# Mutating a minibinder against QueH

The target is QueH, a bacterial epoxyqueuosine reductase. The site centers on an exposed β-strand, which a 75-residue minibinder pairs with through its own third strand while laying its first helix alongside. Every structure and binding effect described here is a computational prediction, not a measurement.

Target sequence: MNSRTWIPTGFSSFFSLTDYMIKEDGGWVPVMKLLLHICCAPDASYGVPAMQERFHVTGFFFNPNLHPGKEYERRLQATRQLQDFLPFALEVAGGGEKEWEEAVRGFEGEPEKGLRCETCIRMRLRRTAEEAKRLGIPAFCTVLTVSPKKDAAMVNRAGREEGERVGVFFVEADMKKNDGFRKSVEISKKLGIYRQNYCGCRYSAGRGHSSRYQAQRSGVSPVECPPLKYPRRKVP

Starting binder: EDEILSINKRIENGFLEIPITFKKDGKEPNVIFLVPDKGLSEKEQKELARDALEELVKRYNLKGIDIDEAMKLLQ

Modelled complex:
């Protein structure tokens, strides 16, 4: 059992960082900043307050996999709606769709949780690690482990490796533990937050389509991600 | 078994610092509580240390902690 995986709503057995709290009006707040990758508002509705137990959280919305554009806009708007109920700053990065398409080319026919999904998740975590470094934020994490459809071990491995690559600490967590998914459903329903029914990737829709492209792959590592080719942008 | 191992207070770099080390799940984590020092009296410092300990017990879900007894550790 990996004792380094943080389990929300109590304790992580992972205490390699000294925690700092500062007294403000209204009580004690964490000083250590963390950039939290957000795939969707329901997962964030659980994941943000869970990470706020020990960190000053800034959310980071970067999801080049989302298609069509209406799904992207709907998820982004739901995340902003969540901010009306839950105090956290949100950074939004657009773009990356072309790079995403290139990275997953040849994996269109992969099953869910396969090589396409691993590549997709790694790309999102790589960009999150790079953004944390740019912002001077020493740690990052993701809400991707809330969903039972995600392999927490794979997500945490990808996050750790991408963080090590740029010198930013990835907080390993399995947010589906301690009923995290059920809690995310309850919170998002209570708040009236959009709940999606797929990962947002057009290749995961799977509704009778044989639109999976025949992969022409040779020597391509499923864990490799191309660098992003355009400047980061900030959206309030 | 959960346990408070140490509580300290000191004035450093414009802050009252209150490091608390505790035992939970076989680990011994450290949390440093910070308060801007605006001329805090000794009494106020002790009250803030107690407040920090209470927050730590709550935030980390520590069981079996007698706050009054643990405050005897304050140095």
């Amino acid at each position: 059992m990996n004792s380094r995986t943080w389990i929300p709503t109590g304790f992580s057995s992972f205490f390699s960082l000294t925690d700092y709290m500062i007294k403000e009006d209204g009580g004690w707040v964490p000083v250590m900043k963390l950039l939290l990758h957000i795939c969707c508002a329901p997962d964030a509705s659980y994941g943000v307050p869970a990470m706020q137990e020990r960190f000053h959280v800034t959310g980071f919305f970067f999801n080049p996999n989302l298609h069509p554009g209406k799904e992207y806009e709907r998820r982004l708007q739901a995340t902003r709606q969540l901010q009306d109920f839950l105090p956290f700053a949100l950074e939004v990065a657009g773009g990356g769709e072309k790079e995403w398409e290139e990275a997953v080319r040849g994996f269109e026919g992969e099953p869910e949780k396969g090589l396409r999904c691993e590549t997709c998740i790694r790309m999102r975590l790589r960009r999150t690690a790079e953004e944390a470094k740019r912002l001077g934020i020493p740690a990052f994490c993701t809400v991707l482990t809330v969903s039972p459809k995600k392999d927490a071990a794979m997500v945490n491995r990808a996050g750790r490796e991408e963080g090590e690559r740029v010198g930013v600490f990835f907080v390993e967590a399995d947010m589906k533990k301690n009923d995290g998914f059920r809690k995310s459903v309850e919170i998002s329903k209570k708040l009236g937050i959009y709940r999606q029914n797929y990962c947002g990737c057009r290749y995961s829709a799977g509704r009778g389509h044989s639109s999976r492209y025949q992969a022409q792959r040779s020597g391509v590592s499923p864990v490799e991600c191309p660098p992003l080719k355009y400047p980061r942008r900030k959206v309030p | 078994e959960d346990e408070i191992l140490s509580i300290n207070k000191r004035i450093e770099n414009g802050f009252l610092e209150i490091p608390i080390t505790f035992k939970k799940d076989g680990k011994e984590p450290n949390v440093i509580f910070l308060v801007p020092d605006k001329g805090l009296s000794e009494k106020e410092q002790k009250e803030l240390a107690r407040d920090a300990l209470e927050e730590l017990v709550k935030r980390y879900n520590l069981k079996g902690i007698d706050i009054d007894e643990a405050m005897k550790l304050l140095q």

Each round mutates the current lead, meaning the best design so far. Mutations always refer to the binder.

## Round 1: L34P and E55L

Carrying L34P and E55L, the complex is predicted to be less stable than the starting one. Binder L34 makes backbone hydrogen bonds with target M21 and K23, while binder E55 rests on target W28. The variant has no reliable pose, but proline lacks a backbone NH and plausibly disrupts the strand pairing.

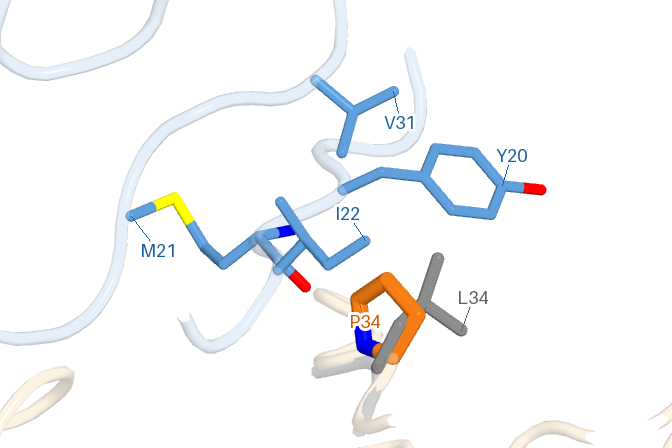
L34P overlaid on the earlier pose near target Y20, M21 and I22, with the old side chain gray, the new one orange and target residues blue. The close-ups each come from a single predicted structure, whose polar contacts are dashed; the text counts only contacts that most of the models share.

## Round 2: L34N and E55I

Think of L34N with E55I as a predicted downgrade to binding. Asparagine keeps the backbone NH but puts a polar amide where leucine touched target I22. Losing that hydrophobic contact may hurt, though the pose is uncertain and E55I could contribute.

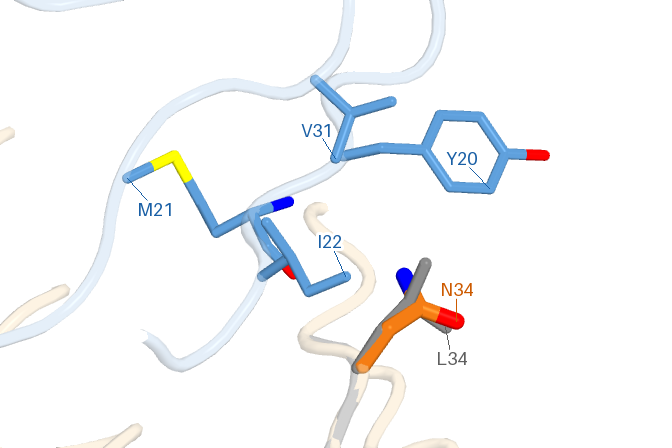
L34N overlaid on the earlier pose near target Y20, M21 and I22.

## Round 3: F33Y and D51V

Assessed for binding, the F33Y/D51V variant is predicted to hold QueH less strongly than the current lead. Binder F33 sits against target M21 and W28, and binder D51 forms a salt bridge with target K23. No dependable pose emerges; either the added hydroxyl or the missing charge could be responsible.

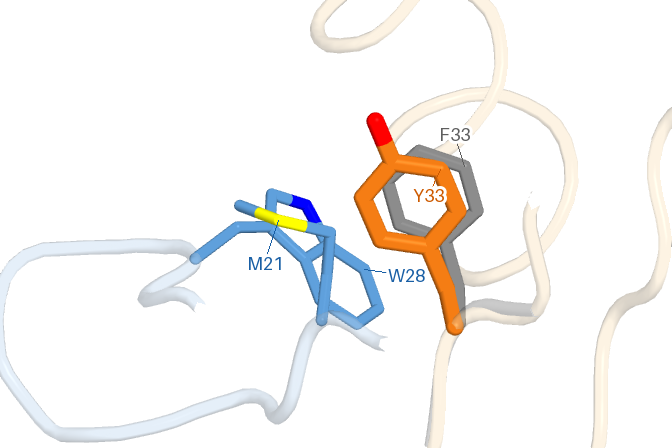
F33Y overlaid on the earlier pose beside target M21 and W28.

## Round 4: F33R and A52E

With F33R and A52E, the modelled complex appears less stable than the current lead's. Both original residues lean on target W28. The new contacts are unresolved, but two charged side chains probably suit this nonpolar patch poorly, since burying a charge means stripping away its water.

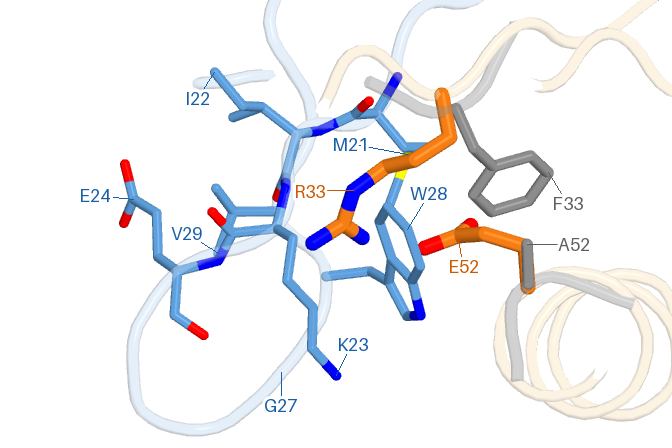
F33R and A52E overlaid on the earlier pose near target M21, K23 and W28.

## Round 5: V35D and L62R

V35D with L62R amounts to a downgrade in computed binding. Binder V35 nestles against target K23 and W28, whereas binder L62 lies in a loop with no lasting contact. The variant cannot be placed reliably. Aspartate might reach the lysine, but it is a poor strand former and a poor partner for an indole face.

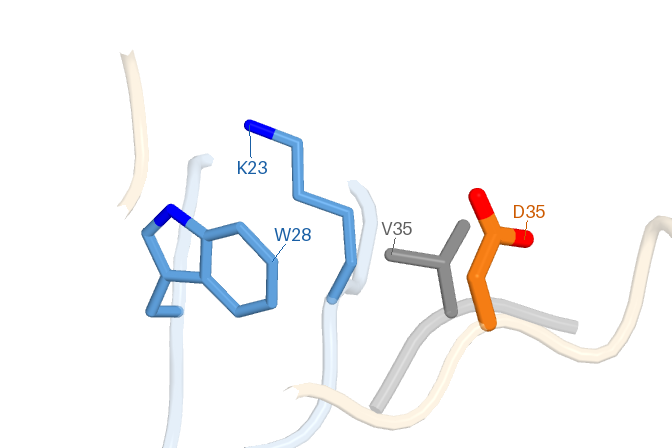
V35D overlaid on the earlier pose beside target K23 and W28.

## Round 6: F15Y and L34I

The F15Y/L34I variant is predicted to bind more strongly, and it becomes the current lead. The pose shifts, and binder I34 keeps the backbone bonds to target M21 and K23 while contacting target Y20 as well as I22. Binder Y15, on the second strand, only grazes target I22, as phenylalanine did. Isoleucine's strand preference and added packing are a plausible explanation, but this round does not separate the two mutations.

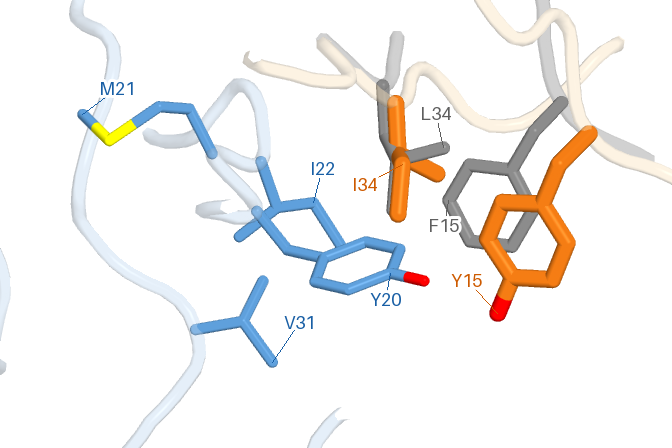
L34I and F15Y with target Y20, M21 and I22.

## Round 7: F33D and R59K

Carrying F33D and R59K, the complex is computed to be far less stable than the current lead's, and its pose is uncertain. Aspartate removes the ring that covered target M21 and W28. Binder R59 touches target M21 and hydrogen-bonds to the backbone of target W28 and E53, a span that lysine's single amino group may struggle to cover.

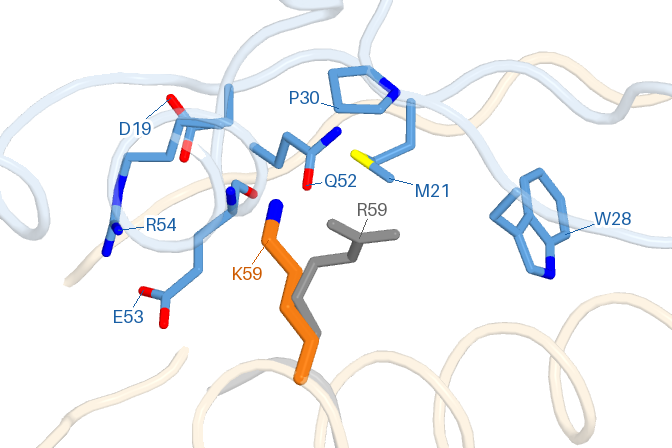
R59K overlaid on the earlier pose near target M21, W28 and E53.

## Round 8: R59K and Y60D

Count R59K with Y60D as an expected downgrade to binding. Binder Y60 lies against target F15 and R54 and hydrogen-bonds to target D19. There is no trustworthy new pose, but aspartate would give up the ring and might repel target D19, on top of any cost from R59K.

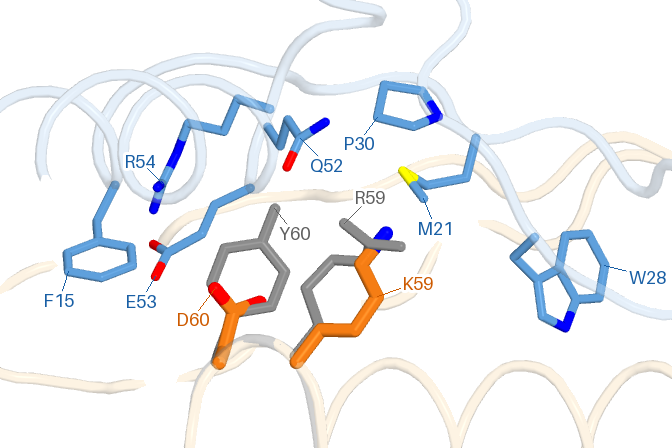
R59K and Y60D overlaid on the earlier pose near target F15, M21, W28 and R54.

## Round 9: P29M and F33Y

For P29M with F33Y, predicted binding is weaker than the current lead's. Binder Y33 still contacts target M21 and W28, but binder M29 loses proline's contact with target F15. The pose shifts, and binder R59 loses its bond to the target W28 backbone. Both F33Y variants have fared worse, which suggests the hydroxyl is unwelcome without proving it.

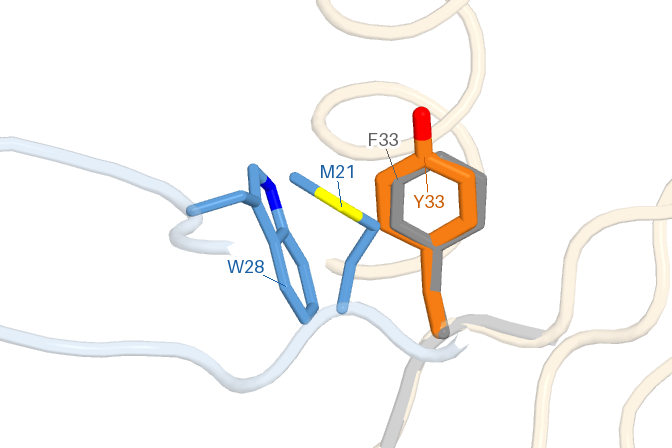
F33Y beside target M21 and W28, with the old binder overlaid on the new pose.

## Round 10: E3K

With E3K, the modelled complex appears about as stable as the current lead's, and the mutation is not kept. Neither side chain at this first-strand position makes a persistent target contact, which probably explains why reversing the charge matters so little.

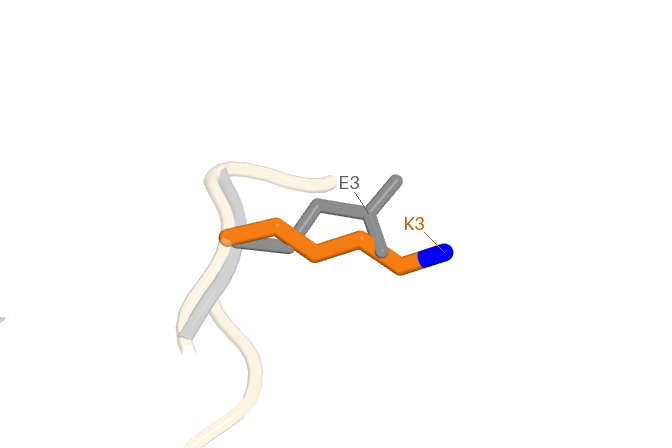
E3K, with the old binder overlaid on the new pose.

## Round 11: E28L and A52E

Think of E28L with A52E as a large predicted downgrade. Binder E28 has no regular partner on the target, while binder A52 fits against target W28. The variant's pose is unresolved, but a larger, charged residue crowding that tryptophan is the likelier culprit, consistent with round 4.

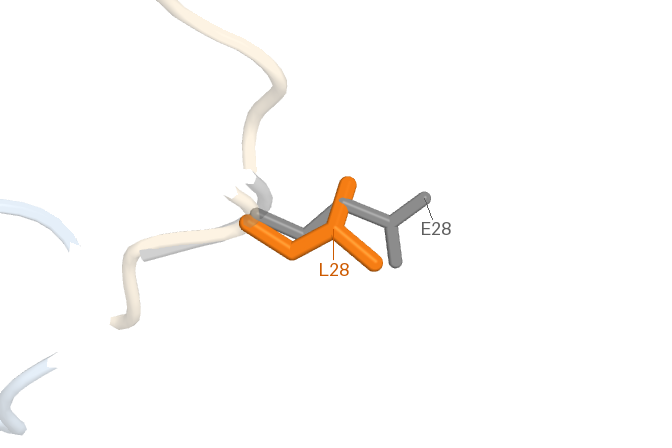
E28L overlaid on the earlier pose.

## Round 12: N30T

The N30T variant is computed to bind more strongly, and it takes over as the current lead. Locally it gives something up: binder N30 had a backbone hydrogen bond with target D19, which threonine merely brushes. As the pose shifts, binder R59 also loses its bond to the target E53 backbone, and binder Y60 its bond to target D19.

In exchange, binder N13 meets target A89, and binder Y15 hydrogen-bonds to target Q52 and settles against target H56. This single mutation earns the credit, apparently by repositioning the binder so that other residues engage.

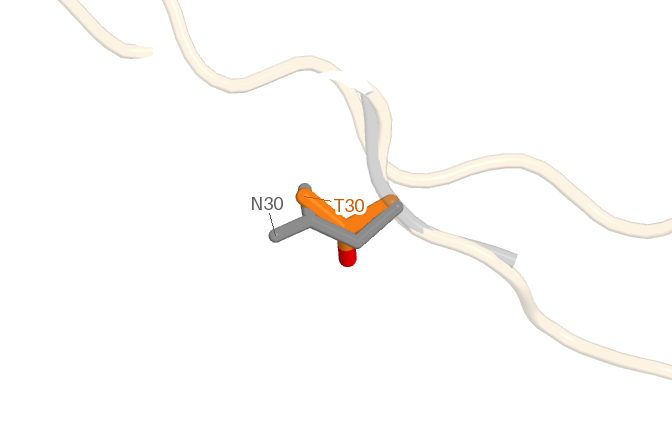
N30T, with the old binder overlaid on the new pose.

## Round 13: F33V and K38Q

Carrying F33V and K38Q, the complex is predicted to be far less stable than the current lead's, with no reliable pose. Binder K38 is a loop residue without a sustained contact, so suspicion falls on F33V. Valine is hydrophobic and suits a strand, but is probably too short to cover target M21 and W28.

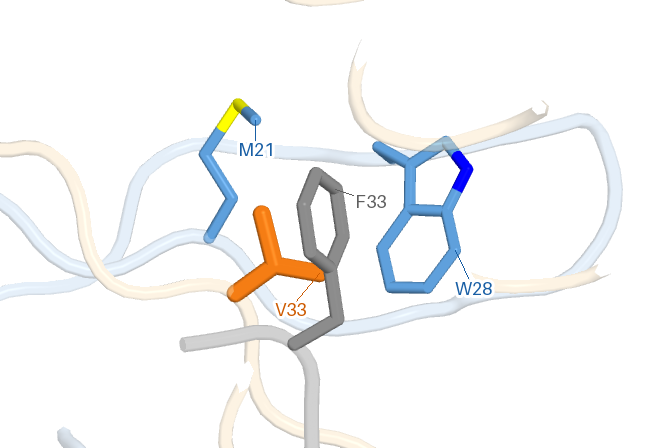
F33V with target M21 and W28.

## Round 14: Y15F and I34L

Y15F with I34L, reversing round 6, is a large downgrade in modelled binding. In the current lead, binder Y15 contacts target H56 and P87 and hydrogen-bonds to target Q52 and the P87 backbone. Binder I34 touches target I22 and H56.

Phenylalanine cannot make those hydrogen bonds, and leucine may fit differently, though the new contacts are uncertain. Only N30T now separates this variant from the start, so threonine evidently needs one or both earlier mutations to match the current lead.

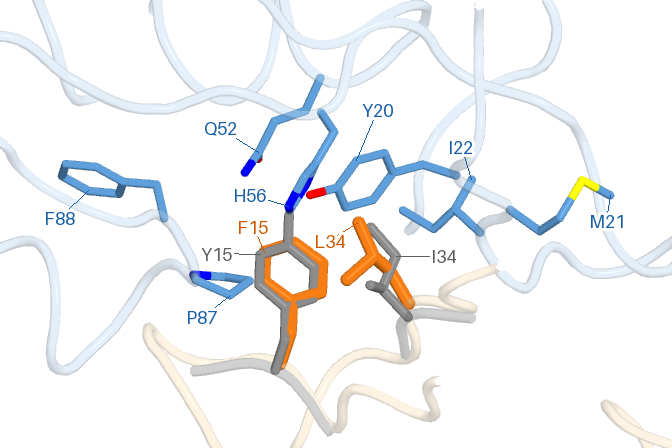
I34L and Y15F overlaid on the earlier pose near target I22, Q52, H56 and P87.

## Round 15: Y15N and T30N

The Y15N/T30N variant is expected to bind less strongly than the current lead. The pose shifts and older bonds return: binder N30 and Y60 both engage target D19, and binder R59 reaches the backbone of target E53, plus that of Q52. However, binder N15 holds no steady contact, binder N13 leaves target A89, and binder I34 leaves target H56. The recovered bonds seem not to cover those losses.

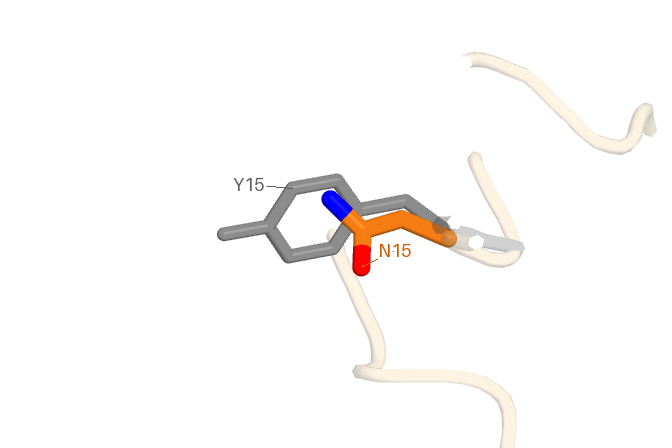
Y15N, with the old binder overlaid on the new pose.

## Round 16: P29A and D51E

With P29A and D51E, the modelled complex appears more stable, making this the current lead. Binder E51 keeps the salt bridge to target K23 and lies against target W28, where aspartate made a hydrogen bond. Its extra methylene may let it serve both partners better. Binder position 29 has no consistent contact before or after, but removing proline could help the strand, so neither mutation gets sole credit.

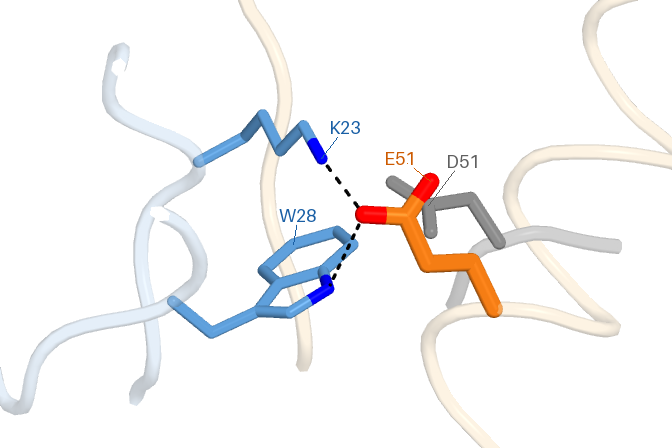
D51E with target K23 and W28.

## The final design: F15Y, P29A, N30T, L34I and D51E

The round 16 design is the best overall. It has a confidently modelled interface and is predicted to bind far better than the start.

Final binder: EDEILSINKRIENGYLEIPITFKKDGKEATVIFIVPDKGLSEKEQKELAREALEELVKRYNLKGIDIDEAMKLLQ

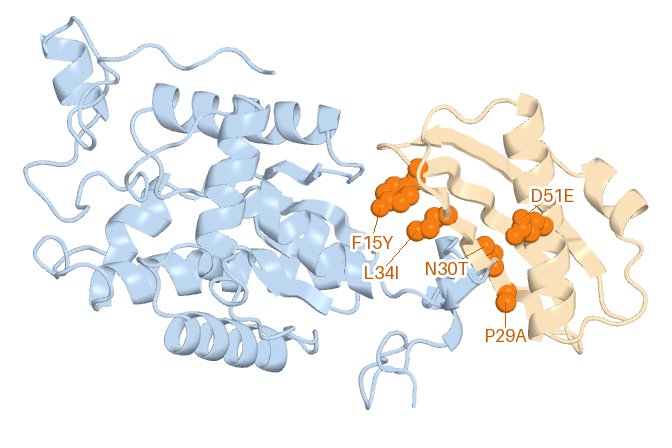
The final complex, with the target pale blue, the binder pale orange and the side chains that differ from the start as orange spheres.

## What QueH wants from a binder

The predictions favor a hydrophobic strand at binder positions 31 to 35, with I32 and I34 pairing along the backbone of target D19, M21 and K23. Isoleucine at 34 features in every improved design, and every variant replacing binder F33 fares worse, though always alongside a second mutation.

Target W28 is the hub for side chains. The favored binder surrounds it with F33, V35, a small A52, and the long side chains of E51 and E55, with E51 also pairing with target K23. Binder R59 bonds to the target W28 backbone, and binder Y60 again bonds to target D19 in the final model.

The predictions also favor tyrosine at binder 15 together with threonine at 30. In that setting the tyrosine reaches target Q52, H56 and P87, while binder N13 meets target F88 and A89.

They argue against proline or asparagine at binder 34, charges at 33, 35 or 52, and losing the acid at 51 or the R59/Y60 pair. These cautions come from paired mutations, so each is an inference about the individual position.